The target is a zinc finger DksA/TraR C4-type domain-containing protein from Gammaproteobacteria.

Target sequence: MNSATLEIFFQALIDLKSELEELELMSKDAGKPVILDQSMVGRLSRMDAMQGAEMAQEASRRRKLQLARIPSALARIDTGDFGLCVDCDEEIVLGRLRIDPTYTLCVSCANKTI

Starting antibody Fv, numbered sequentially along each chain: VH: QVQLQESGPGLVKPSETLSLTCTVSGFSISDSLSHWVRQAPGKGLEWLGVIADDGLTYYNTPFTSRLTISVDTSKNQFSLKLSSVTAADTAVYYCARQILLALDHWGQGTLVTVSS VL: EIVLTQSPDFQSVTPKEKVTITCRASQSIGKHLHWYQQKPDQSPKLLIKHASELESGIPSRFSGSGSGTDFTLTINSLEAEDAATYYCQQTSISSSTFGQGTKLEIK

Folding the sequences together gives this model.
């Protein structure tokens, strides 16, 4: 992988990390428990608020999983292993890395677990 | 061990071409991106441009008509040519290495004076 | 075109005090902001990369923070050797911009 291409993927990983961190921070208020005045609000309004909070918590969980892949990809840039399949050491095609720069397996090795 | 060193004439006449070479050692120029930056006396840093080892170049907009950056990977060198110079081009010229978007090593700089 | 505006342009400071320098970008640049120190008659030296990552060999009294448009370089417990001009830099693949610089002098 040439130096200019590696810089592009590094920039993409840093941007993805910042974007996911920002989305995670912004979503925390949507996932907080809803505080309701029992004298003014019925049971149905409380259930609607709880459903919205549960959806926000699942989105937060998915973002945390995505964030967890980024440090490994950055470490592979530092060691010179970025873009190599961890199982077969062949180059991962650039189109696959453009979809997700955190991929560690080529298509062939990724398909072995069907 | 990473070193960059600028070389070239320190005095250039108005309307002529300023020509500098950066020689790098302790790393291959193919493993990084290469920058030229200048600093007029008493002024701030001014980015001139960047070149990749395959010759892909980007220039700061004011310089696009006068600036040429080139690379010779076999000599581990890159160069700068600035045409039609005036006194405003008097500056210290730095070459610098980019690794992961940051300029982590700089040459010592060379003063080029544009004067009759 | 991205413009970086540093503040202040100049500051006279007392040793051992905390110093804060800011850099504001004209549009969001994520974390692609780097800080350099330049002492008189020397080339610039990288201090902080990617907004907050300390370069190897730089004293831990230097730190960086920020994302998007607003960035800060902090020197905790200033030392006399920190008298220098400080520059922020934005870098993309195709372009780069420096701030105008902040000069620190010791009282």

Every structure and binding outcome here is predicted, not measured.

Problem: What is the binding outcome of replacing heavy serine 32 with alanine, along with light serine 92 to aspartate and light isoleucine 93 to valine?

Solution: A large predicted reduction, so the starting design remains the current lead. There, heavy Ser32 makes a backbone hydrogen bond to target Ser3, light Ser92 grazes target Gln11, and light Ile93 rests against target Glu7 and Ile8. The variant cannot be placed reliably, and no single replacement can be blamed.

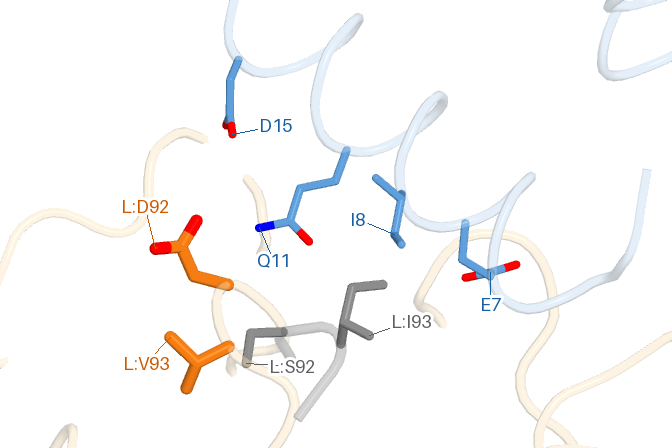
Light isoleucine 93 to valine and serine 92 to aspartate are overlaid on the earlier pose, old side chains gray, new ones orange, and target Glu7, Ile8, Gln11 and Asp15 blue. Only one of the repeated predictions is pictured each time, with dashes for its possible hydrogen bonds; the discussion ignores those that don't recur across predictions.

Problem: Which way does affinity move with heavy serine 30 to asparagine, heavy serine 32 to alanine and heavy leucine 100 to tyrosine?

Solution: Sharply downward, by prediction. Both serines make backbone hydrogen bonds to target Ser3, while heavy Leu100 makes one to target Glu7 and nestles against target Phe10 and Ile77. No dependable complex emerges. Tyrosine may be too bulky for that hydrophobic patch, though this round does not isolate it.

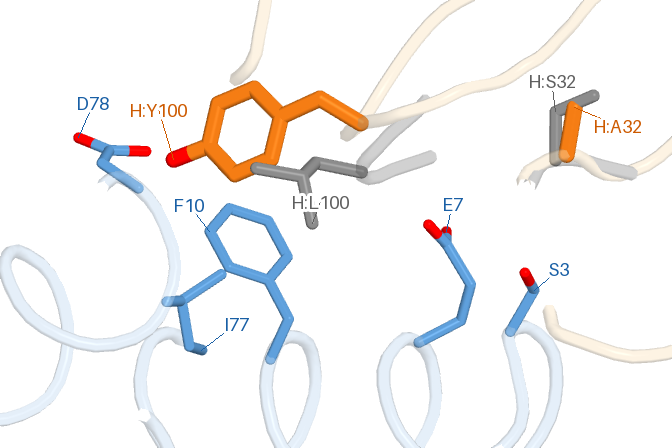
Heavy leucine 100 to tyrosine and serine 32 to alanine are overlaid near target Ser3, Glu7, Phe10 and Ile77.

Problem: Do heavy glutamine 98 to leucine, light histidine 32 to arginine and light serine 96 to alanine give a stronger binder or a weaker one?

Solution: A weaker one is predicted, with an uncertain position on the target. In the current lead, heavy Gln98 hydrogen-bonds to target Glu7, light His32 does so to target Asp15, and light Ser96 has no lasting contact. Leucine lacks glutamine's hydrogen-bonding amide, one possible cause.

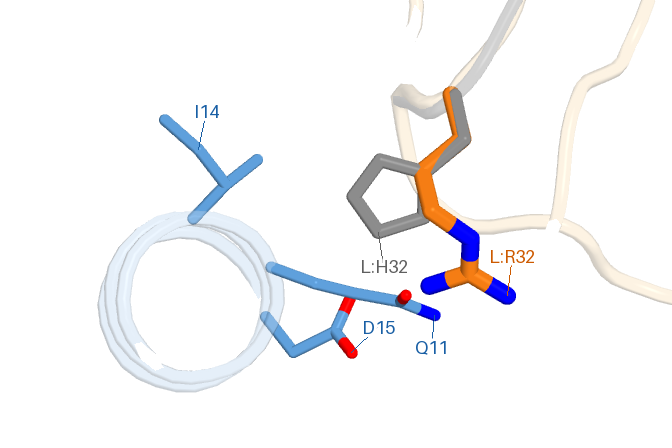
Light histidine 32 to arginine is overlaid near target Gln11, Ile14 and Asp15.

Problem: True or false: heavy leucine 33 to lysine weakens binding?

Solution: True, and the predicted loss is large. Heavy Leu33 lies against target Ala4 and Glu7, whereas the lysine variant finds no convincing fit. Although lysine could pair with glutamate, this spot seems to need nonpolar packing more than charge.

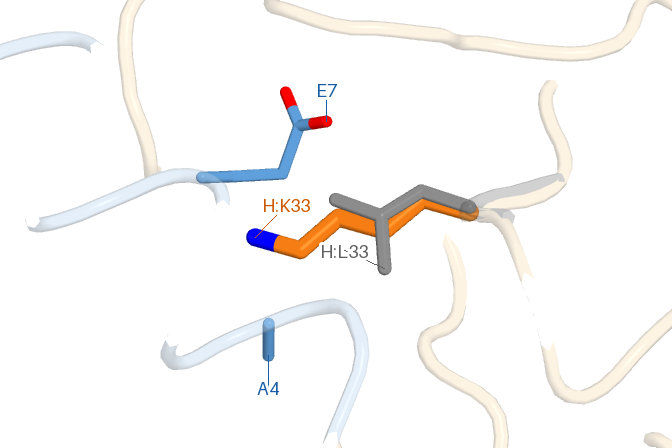
Heavy leucine 33 to lysine is overlaid near target Ala4 and Glu7.

Problem: Consider heavy alanine 52 to valine. Does it raise, lower or preserve binding?

Solution: It roughly preserves predicted binding and is not kept. Valine turns a glancing contact with target Ala4 into real packing, but heavy Leu33 shifts from target Ala4 to Ser3. Contacts appear to be redistributed with little net gain.

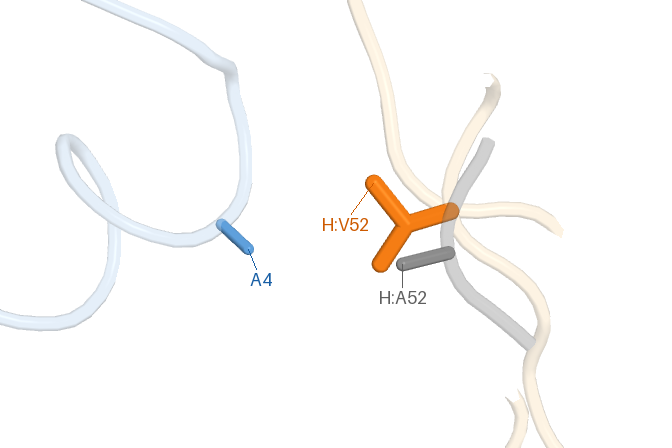
Heavy alanine 52 to valine is shown beside target Ala4.

Problem: What does light lysine 31 to leucine do to binding?

Solution: It brings a predicted improvement and becomes the current lead. Lysine only brushes target Ile14, Ser18 and Glu21, while leucine settles against Ile14 and Ser18. Light Ile93 also gains a backbone hydrogen bond to target Gln11. Nonpolar packing on this helix seems worth more than a loosely placed charge.

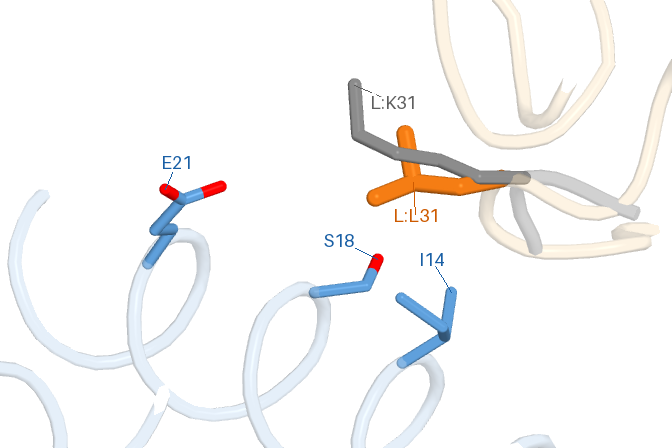
Light lysine 31 to leucine is shown with target Ile14, Ser18 and Glu21.

Problem: In which direction does heavy leucine 100 to threonine shift affinity?

Solution: Predicted affinity falls steeply, and no reliable binding geometry remains. Threonine is shorter and more polar, so it probably cannot cover target Phe10 and Ile77 as leucine does.

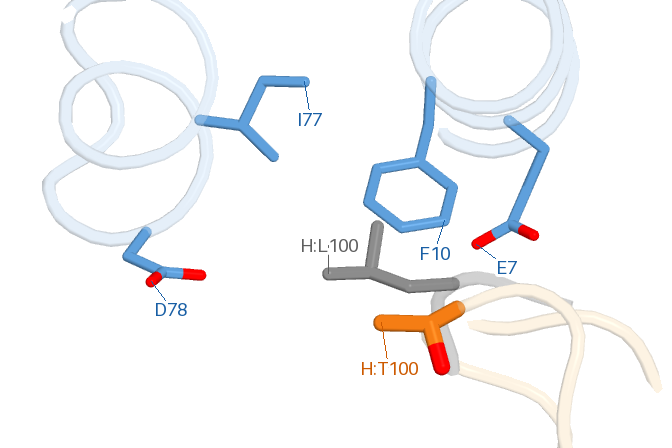
Heavy leucine 100 to threonine is overlaid near target Glu7, Phe10, Ile77 and Asp78.

Problem: With heavy serine 30 to arginine, light leucine 31 to threonine and light serine 92 to tyrosine, is the binder stronger or weaker than the current lead?

Solution: Far weaker, as modelled. Large side chains replace serines beside target Ser3 and Gln11, and the leucine against target Ile14 and Ser18 disappears. Crowding or lost packing could be responsible, but the complex is too uncertain to tell.

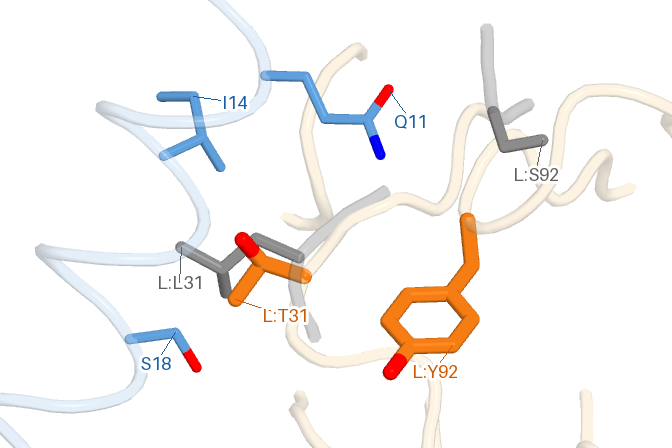
Light serine 92 to tyrosine and leucine 31 to threonine are overlaid near target Gln11, Ile14 and Ser18.

Problem: True or false: heavy leucine 100 to isoleucine makes a weaker binder?

Solution: True, predicted binding is much weaker, with no trustworthy placement. Isoleucine matches leucine's size and nonpolar character, so hydrophobicity alone seems insufficient against target Phe10 and Ile77. Like threonine, it branches next to the backbone, which may disturb both that packing and the backbone hydrogen bond to target Glu7.

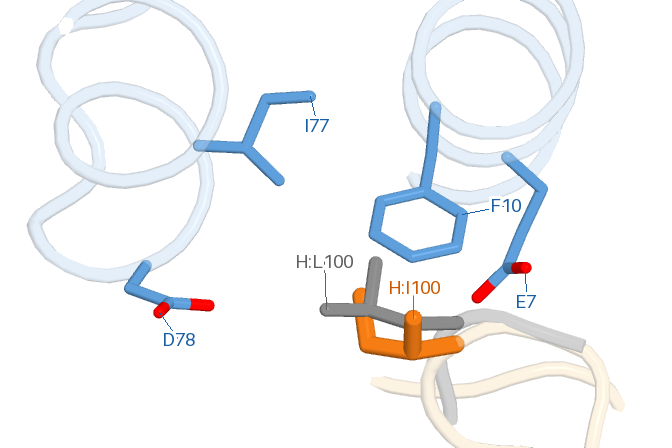
Heavy leucine 100 to isoleucine is shown with target Glu7, Phe10, Ile77 and Asp78.

Problem: Take heavy serine 30 to methionine, heavy serine 32 to asparagine and light leucine 31 to phenylalanine. Is binding raised, lowered or preserved?

Solution: Computed binding is greatly lowered. In the current lead, heavy Ser30 makes a backbone hydrogen bond to target Ser3, heavy Ser32 skims that residue, and light Leu31 covers target Ile14 and Ser18. All three replacements add bulk, but without a credible complex the cause stays open.

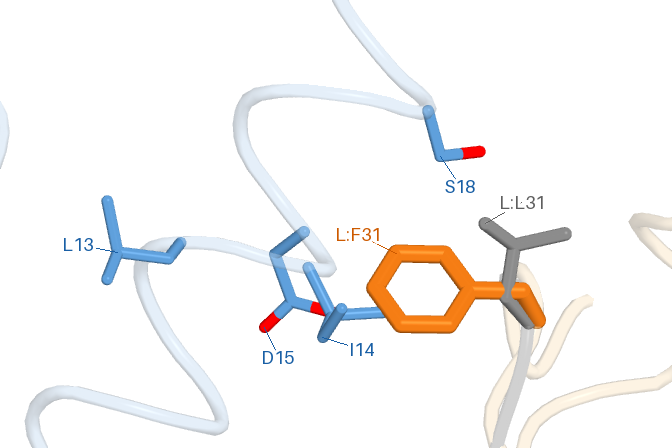
Light leucine 31 to phenylalanine is overlaid near target Leu13, Ile14, Asp15 and Ser18.

Problem: What is the binding outcome of light histidine 50 to phenylalanine?

Solution: A large predicted reduction. Light His50 leans on target Phe10, yet with another aromatic ring the antibody has no well-defined position. Histidine's smaller size or polarity may matter, though the contacts do not explain the loss.

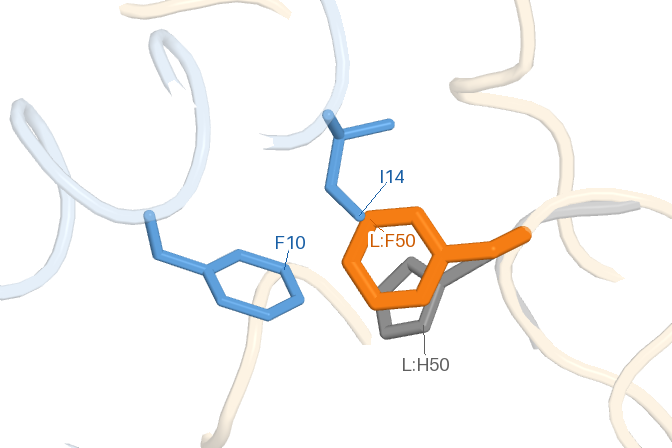
Light histidine 50 to phenylalanine is overlaid near target Phe10 and Ile14.

Problem: Where does affinity go with heavy serine 30 to glutamate, heavy leucine 33 to isoleucine and light histidine 50 to glutamine?

Solution: It is expected to drop a long way. The original residues engage target Ser3, Glu7 and Phe10, respectively, and the new contacts cannot be resolved. Disturbing three sites along one helix may be too much, but their separate costs are unknown.

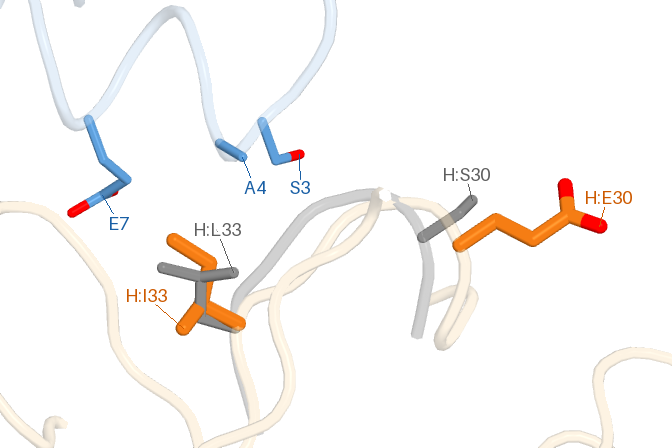
Heavy leucine 33 to isoleucine and serine 30 to glutamate are overlaid near target Ser3, Ala4 and Glu7.

Problem: Which describes heavy aspartate 54 to arginine, heavy isoleucine 99 to leucine and light glycine 30 to lysine together: stronger or weaker?

Solution: Stronger, by prediction, and all three join the current lead. Heavy Arg54 reaches target Asn2, where aspartate had no steady contact. Heavy Leu99, like isoleucine, scarcely meets target Glu7. Light Lys30 forms a salt bridge with target Asp15, whereas glycine only grazed target Ser18. Meanwhile, heavy Leu33 trades target Glu7 for Ser3, and light Leu31 and His32 lose their packing with target Ile14. The new charge pair plausibly helps, but its contribution is not isolated.

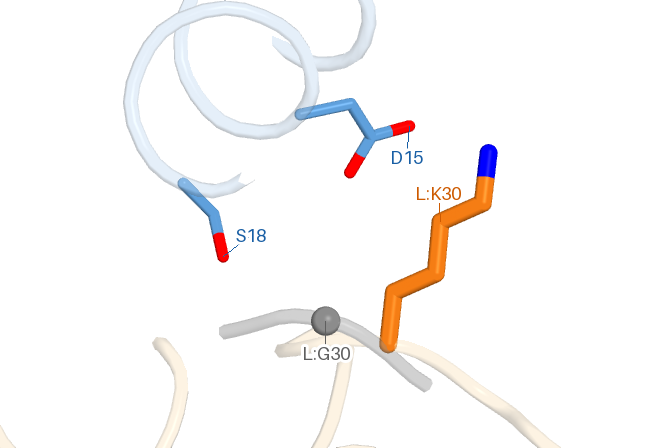
Light glycine 30 to lysine is shown with target Asp15 and Ser18.

Problem: True or false: light histidine 32 to arginine, now alone, weakens binding?

Solution: False, predicted binding strengthens, and this becomes the current lead. Arginine keeps contact with target Gln11, regains Ile14, and replaces the hydrogen bond to Asp15 with a salt bridge. Light Lys30 gives up its own bridge there and gains packing with target Ser18, while heavy Leu33 and Gln98 close against target Glu7. A long, positive side chain seems to suit an acid beside a nonpolar patch. The third round's loss may therefore reflect the accompanying replacements or the different background.

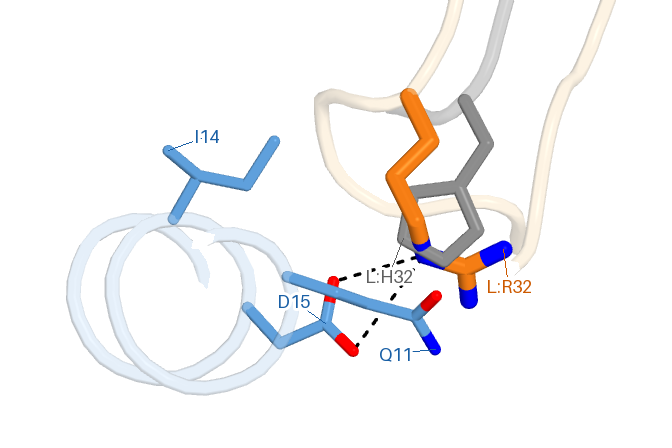
Light histidine 32 to arginine is shown with target Gln11, Ile14 and Asp15.

Problem: Consider light isoleucine 93 to valine. Does it raise, lower or preserve binding?

Solution: Modelled binding is about preserved, so isoleucine stays. Valine retains the packing with target Glu7 and Ile8 and the backbone hydrogen bond to target Gln11, and adds packing there. This hints that the first round's loss comes from its other replacements, although the background has changed.

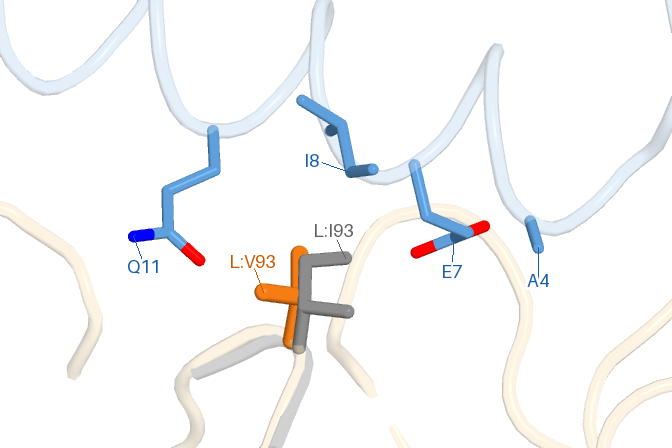
Light isoleucine 93 to valine is shown with target Ala4, Glu7, Ile8 and Gln11.

The best design carries heavy Arg54 and Leu99 with light Lys30, Leu31 and Arg32. It is predicted to bind far better than the start, with moderate confidence in its interface.

Final sequence: VH: QVQLQESGPGLVKPSETLSLTCTVSGFSISDSLSHWVRQAPGKGLEWLGVIADRGLTYYNTPFTSRLTISVDTSKNQFSLKLSSVTAADTAVYYCARQLLLALDHWGQGTLVTVSS VL: EIVLTQSPDFQSVTPKEKVTITCRASQSIKLRLHWYQQKPDQSPKLLIKHASELESGIPSRFSGSGSGTDFTLTINSLEAEDAATYYCQQTSISSSTFGQGTKLEIK

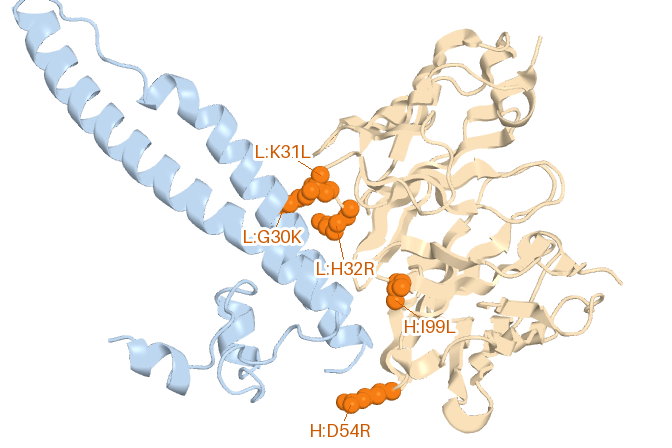
The whole final complex shows the target in pale blue, the binder in pale orange, and side chains that differ from the start as orange spheres.

What does this target want? The predictions favor a heavy chain centered on target Glu7, with a hydrogen bond from heavy Gln98 and backbone hydrogen bonds from heavy Leu100 and Leu101. Those leucines and light His50 surround target Phe10. Heavy Ser30 and Leu33 hold the helix near target Ser3, and either isoleucine or valine at light position 93 covers target Ile8.

Farther along the helix, the predictions favor nonpolar packing flanked by positive charges: light Leu31 against target Ser18, light Arg32 paired with target Asp15, and light Lys30 paired, in the final model, with target Glu19. They disfavor threonine or isoleucine at heavy position 100, lysine at heavy position 33 and phenylalanine at light position 50. Replacing heavy Ser30, Ser32 or Gln98, or light Ser92, also warrants caution, though that evidence comes only from combined replacements.